# Editing a minibinder against CysO

The target is the archaeal sulfur carrier protein CysO.

Target sequence: MKIREIYVRFFGIISSETGHKEIKISTDAKNIGELIVEVCNKYDNLKKRLLSSEDSVLNRHVRCYVNGMDIRLIREYKTRLMDGDKILFLVSFQGG

Starting binder sequence: MSLYEEFRERGRRLFRLLARDFPSEAVRRLRRRFERILRSNLSERRKAERLFNVFADAYSVFMALGGADYPEIQELLFEIWDLQP

Computed backbone of the complex, before any changes:
Amino acid sequence: MKIREIYVRFFGIISSETGHKEIKISTDAKNIGELIVEVCNKYDNLKKRLLSSEDSVLNRHVRCYVNGMDIRLIREYKTRLMDGDKILFLVSFQGG
Amino acid sequence: MSLYEEFRERGRRLFRLLARDFPSEAVRRLRRRFERILRSNLSERRKAERLFNVFADAYSVFMALGGADYPEIQELLFEIWDLQP
Repeated sequence: MKIREIYVRFFGIISSETGHKEIKISTDAKNIGELIVEVCNKYDNLKKRLLSSEDSVLNRHVRCYVNGMDIRLIREYKTRLMDGDKILFLVSFQGG
Repeated sequence: MSLYEEFRERGRRLFRLLARDFPSEAVRRLRRRFERILRSNLSERRKAERLFNVFADAYSVFMALGGADYPEIQELLFEIWDLQP
């Protein structure tokens, strides 16, 4: 079992509505999908903001970056995590 | 100051720093996109929407170029993202 130290930061409406700005988490999650589930199980107000009605799927306007790369450009929820990875969550600006 | 004006001023600073510390074609292309939006006939609301996408792309380029060791630029991007309502 490999434990990773992961740094998660939230911006904009996510941080202002939930009160969570940054979390340091020790986890055995192998990919971002597992991490998202773990974080949302631990913090219910983050779950309500981050997830769609499907418990493991992000709301369509939530963007997630692993070390600066949008996970949609890597392997989405299968994007692998490494020790020390920096994860960012923000809501995309809607165009009207 | 409006969201657009905040994005414009911080965007100008961002691209000055990026051009100084990361002179690359990718940064130059982003700066041209930024400047094109400023010159456009779009409303301030539409300009702010387009600029947000430029800043998101700038973060990805910046991190790919080794930006993790440049806290001044990283913090400016974080300030920009915290401006959105």

Every structure and binding outcome here is computed, and none comes from a measurement.

## S60Q

Q: What does S60Q do to the binder's affinity?

A: It raises predicted affinity. On helix 3, binder S60 hydrogen-bonds to the backbone of target G68, whereas Q60 reaches that of target D70. A longer polar side chain may suit this loop better. This variant becomes the baseline, the best design so far.

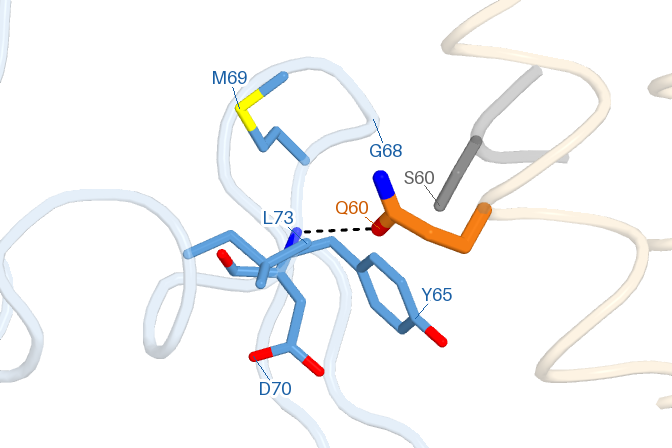
S60Q near target G68 and D70, with the old side chain gray, the new one orange and target residues blue. Each close-up shows one of several predicted models, with close polar atoms joined by dashes; the text follows the consensus of the predictions, so the two can differ.

## W81F

Q: Does the W81F variant gain or lose affinity compared with the baseline?

A: It gains predicted affinity and becomes the baseline. On helix 4, either ring rests against target F11 and L90, but binder P85 now also meets target F93. The smaller ring may settle more easily into this hydrophobic patch.

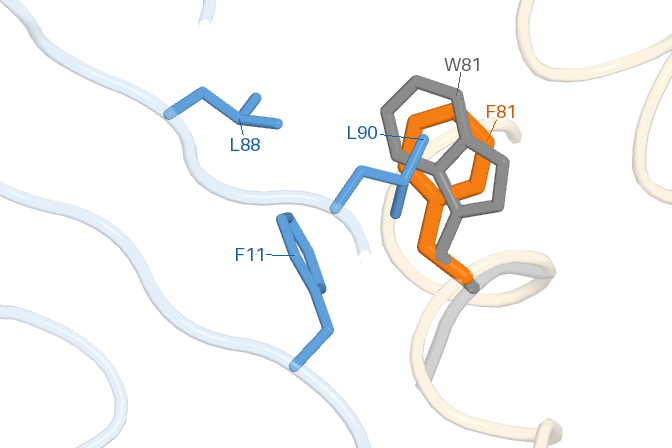
W81F beside target F11, L88 and L90.

## Q74K

Q: Suppose Q74K is swapped in. Is that an upgrade for binding?

A: No, a predicted downgrade, so Q74 stays. Neither side chain at this helix 4 position holds a target contact. Elsewhere, binder Q60 gains target M69, but binder A56 loses target R63 and Y65, and binder D57 loses its salt bridge to R63. The cost may be indirect.

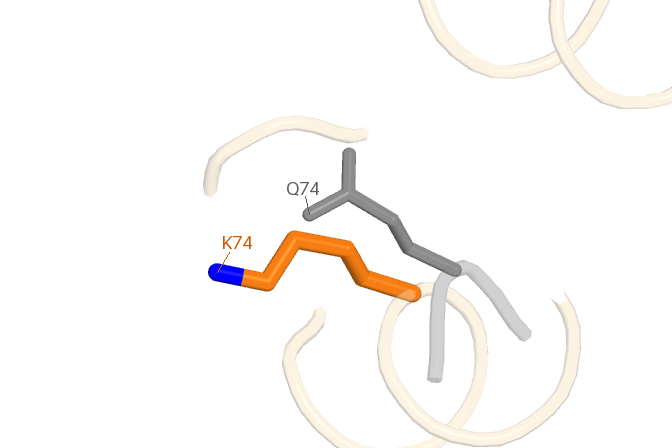
Q74K, with no target residue near enough to draw.

## F22M, A56E, F78Y and P85Q

Q: How do F22M, A56E, F78Y and P85Q together change the interaction?

A: They are predicted to strengthen it, and all four enter the baseline. On helix 3, binder A56 touches target R63 and bonds through its backbone to target Y65; E56 instead hydrogen-bonds to target Y65 and S92. On helix 4, Y78 keeps target R9 and F11 but loses L88. At the binder's end, Q85 trades proline's contact with target F93 for packing against target G12 and a hydrogen bond to S16. Binder loop position 22 has no lasting contact either way.

Among other shifts, binder Q60 exchanges its bond to target D70 for packing against G68. The new hydrogen bonds plausibly help, but no single edit can take the credit.

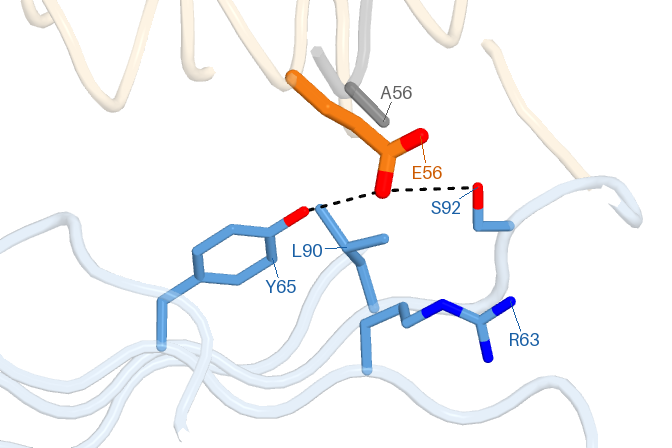
A56E among target R63, Y65, L90 and S92.

## A48L, E49R, F52L and E56G

Q: Plainly, do A48L, E49R, F52L and E56G help or harm binding?

A: They harm predicted binding greatly and are dropped. All lie on helix 3. Position 48 still only grazes target F93, and 49 moves from target F93 to G95. Binder L52 loses target L90, while G56 gives up the hydrogen bonds to target Y65 and S92. Both losses could contribute.

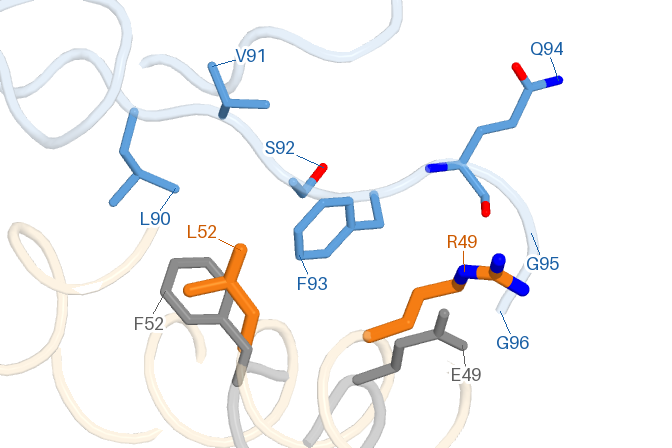
F52L and E49R along target L90 through G96.

## Y70N

Q: What does Y70N do to affinity?

A: Nothing meaningful; predicted affinity holds steady. This binder loop position has no stable target contact with either residue, which probably explains its tolerance. The baseline keeps Y70.

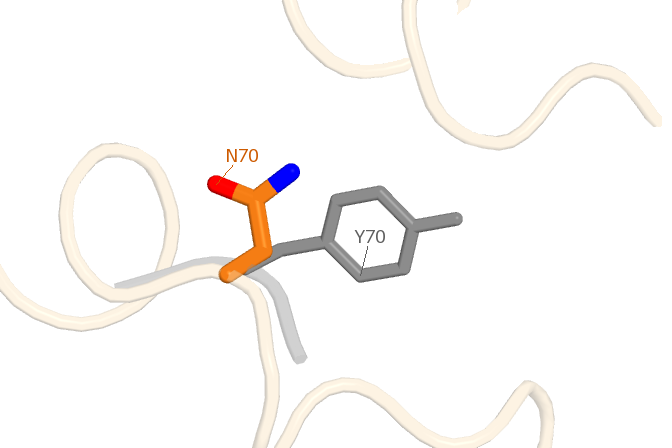
Y70N, with no target residue within drawing range.

## R46E

Q: Does the R46E variant gain or lose affinity?

A: Neither; modelled affinity is conserved, and R46 stays. The edit reverses a charge on helix 3, but neither side chain consistently engages the target.

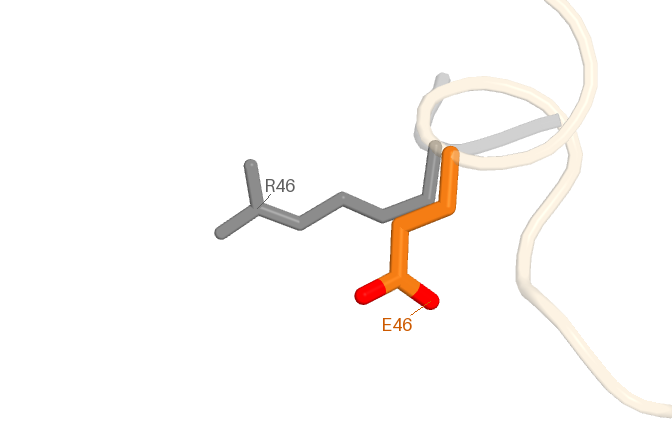
R46E, with no target residue close enough to show.

## F52W

Q: Would swapping in F52W be an upgrade?

A: No, the prediction is more of a wash, so F52 stays. Binder F52 lies against target L90, S92 and F93, while W52 keeps only F93. Binder E56 also loses target S92, and binder Y59 loses target Y65. New contacts may compensate: binder L3 and A48 meet target F93, and binder Q74 hydrogen-bonds to target K86.

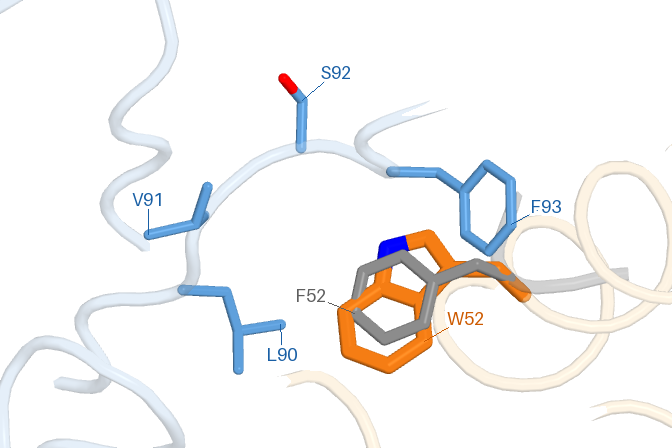
F52W beside target L90, S92 and F93.

## D82R

Q: How does D82R change the interaction?

A: It is predicted to weaken it sharply, and is discarded. On helix 4, binder D82 hydrogen-bonds to the backbone of target G12. Long, positive arginine is probably a poor substitute for this short hydrogen-bond acceptor, though the variant cannot be placed reliably enough to read its contacts.

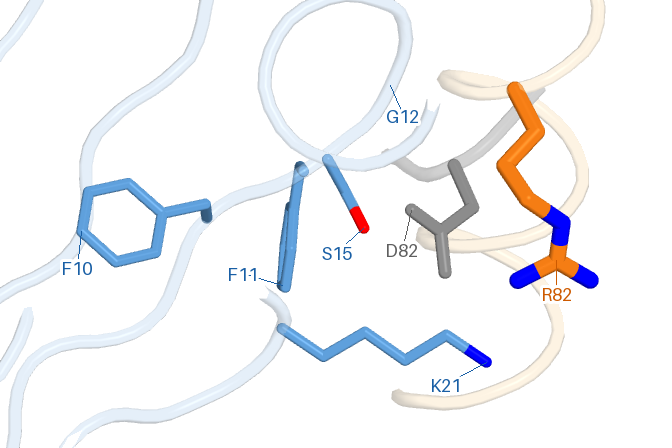
D82R near target F11, G12 and K21.

## Q85S

Q: Does Q85S help or harm binding?

A: It harms predicted binding, so Q85 stays. Serine still touches target G12 but loses the hydrogen bond to target S16, probably because it is too short.

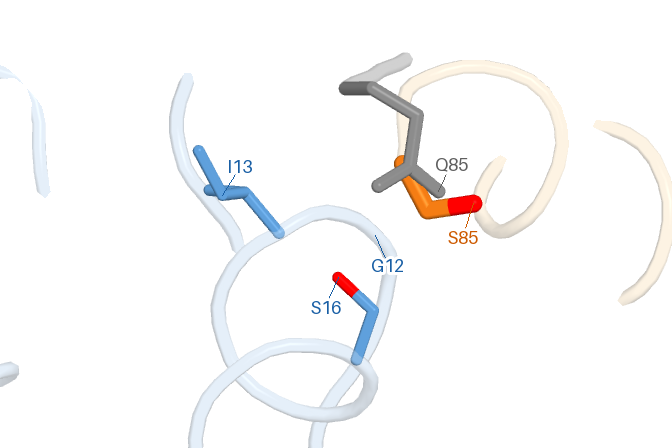
Q85S beside target G12, I13 and S16.

## Q84D

Q: What does Q84D do to affinity?

A: It lowers predicted affinity greatly and is dropped. In the binder's tail, both residues touch target F93. Binder E56 gains target L90, but binder Q85 loses its bond to target S16. The penalty exceeds that of Q85S, so placing a charge beside the aromatic ring may add a cost.

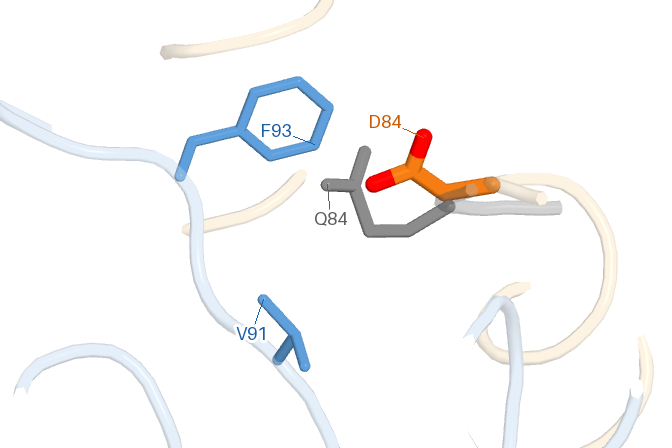
Q84D next to target V91 and F93.

## E49Q, F52M, F81V and Q84L

Q: Does the variant with E49Q, F52M, F81V and Q84L gain or lose affinity?

A: It suffers a large predicted loss, and the baseline stands. Beforehand, binder E49, F52 and Q84 all touch target F93, while binder F81 covers target F11, L88 and L90. The variant's placement is too uncertain to assign contacts. Removing two aromatic rings is a plausible cause, but the four edits cannot be separated.

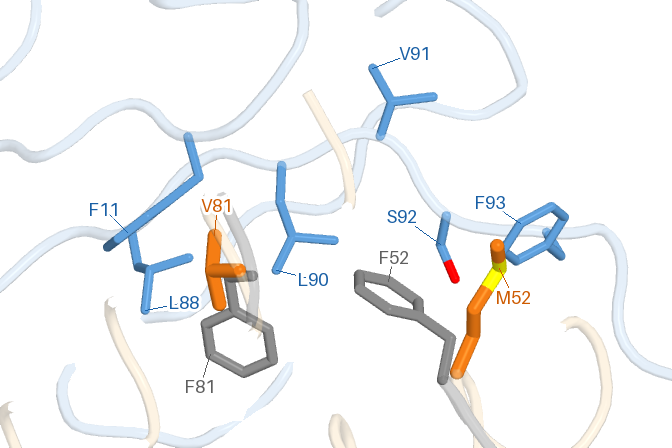
F81V and F52M overlaid on the baseline's pose, near target F11, L88, L90 and F93.

## Q60L

Q: Suppose Q60L is swapped in. Is that an upgrade?

A: No, a predicted downgrade, so Q60 stays. Glutamine lies against target Y65 and G68, whereas leucine shifts to G68 and M69. Neighboring contacts rearrange, with binder E56 losing its bond to target S92. Since glutamine outperforms both serine and leucine, length and polarity may both matter.

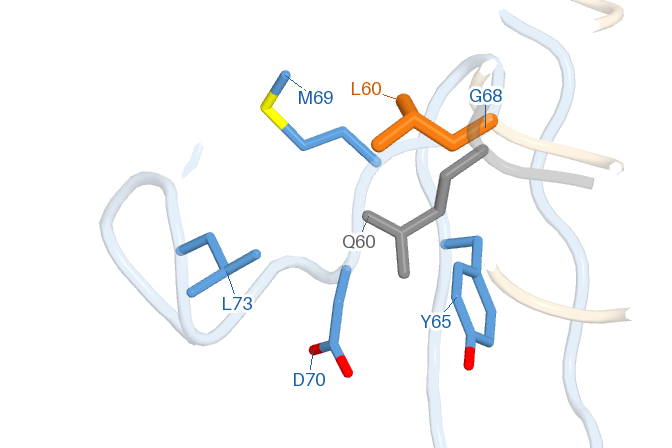
Q60L near target Y65, G68 and M69.

## F52L

Q: How does F52L alone change the interaction?

A: It greatly weakens the modelled interaction and is discarded. Leucine keeps target F93 but loses L90 and S92. Binder Y59 also loses target Y65, and binder Q84 loses target F93. Tryptophan sheds several of the same contacts without penalty, suggesting that aromatic bulk matters more than those particular contacts.

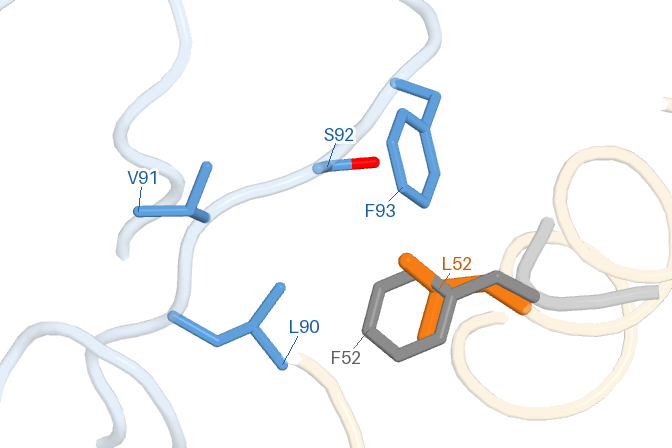
F52L beside target L90, S92 and F93.

## N53P, Y59S, M63T and Q85T

Q: Do N53P, Y59S, M63T and Q85T help or harm binding?

A: They harm predicted binding severely, and none is kept. On the baseline's helix 3, N53 only brushes the target, Y59 covers target Y65, G68 and L88, and M63 meets target N67 and G68. Binder Q85 bonds to target S16. No trustworthy arrangement emerges for the variant. Proline may disrupt the helix, and the shorter side chains may not reach their partners.

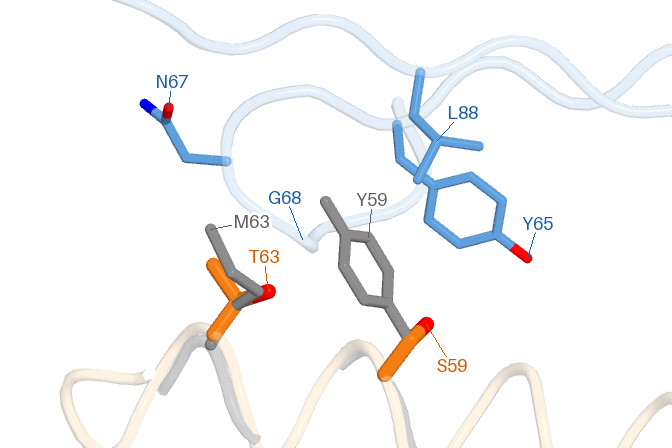
Y59S and M63T overlaid on the baseline's pose, near target Y65, N67, G68 and L88.

## E49Y

Q: What does E49Y do to affinity?

A: It lowers predicted affinity sharply, so E49 stays. Glutamate touches target F93, and tyrosine adds target Q94 and G95. Binder F52 loses target S92 and binder Y59 loses target Y65, but F52W tolerates both losses. The contacts do not clearly explain this result.

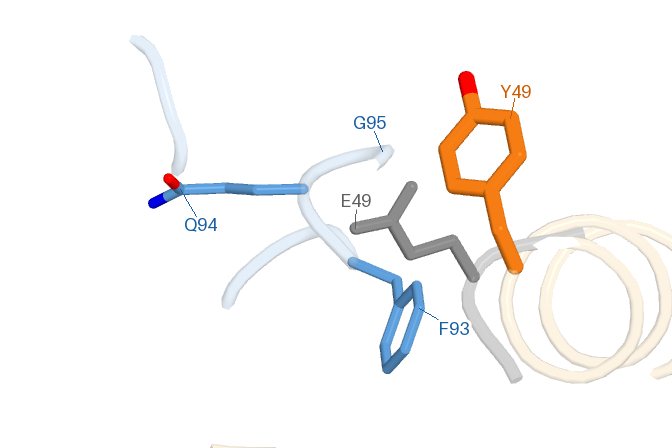
E49Y alongside target F93, Q94 and G95.

## Y78M

Q: Does the Y78M variant gain or lose affinity?

A: It loses a great deal of predicted affinity and is dropped. Methionine keeps target R9 and F11 and adds L88, yet binder D82 and Q85 both lose their contacts with target G12. The rigid ring may help position the binder's end against that loop.

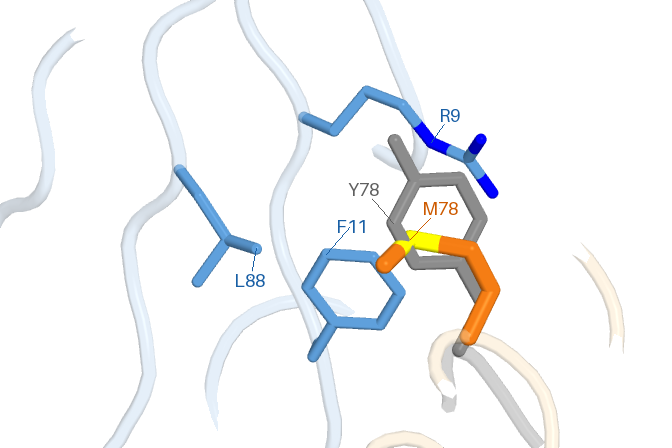
Y78M beside target R9, F11 and L88.

## The resulting design

The best design overall carries F22M, A56E, S60Q, F78Y, W81F and P85Q. It is predicted to bind far better than the start, with a confidently modelled interface.

Final binder sequence: MSLYEEFRERGRRLFRLLARDMPSEAVRRLRRRFERILRSNLSERRKAERLFNVFEDAYQVFMALGGADYPEIQELLYEIFDLQQ

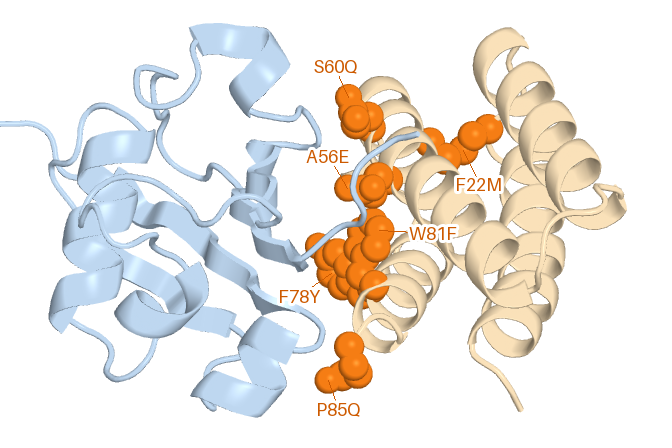
The final complex, with the target pale blue, the binder pale orange and side chains that differ from the start as orange spheres.

## What CysO wants from a binder

The predictions favor aromatic side chains over the target's strands and adjoining loop: phenylalanine or tryptophan at binder 52 near target F93, a ring at 78 against target R9 and F11, and phenylalanine at 81 against target F11, L88 and L90. Binder Y59 and M63 cover the area around target G68, though neither is tested alone.

Around this core, they favor polar residues with suitable reach: binder Q60 beside target Y65 and G68, D82 bonding to target G12, Q85 bonding to target S16, and E49 and Q84 against target F93. Binder E56 links target Y65 and S92, though its contribution is never isolated.

They disfavor leucine at binder 52 or 60, methionine at 78, tyrosine at 49, arginine at 82, aspartate at 84 and serine at 85. Away from the interface, positions 46 and 70 tolerate the edits tried, but lysine at 74 carries a predicted cost even without a direct contact.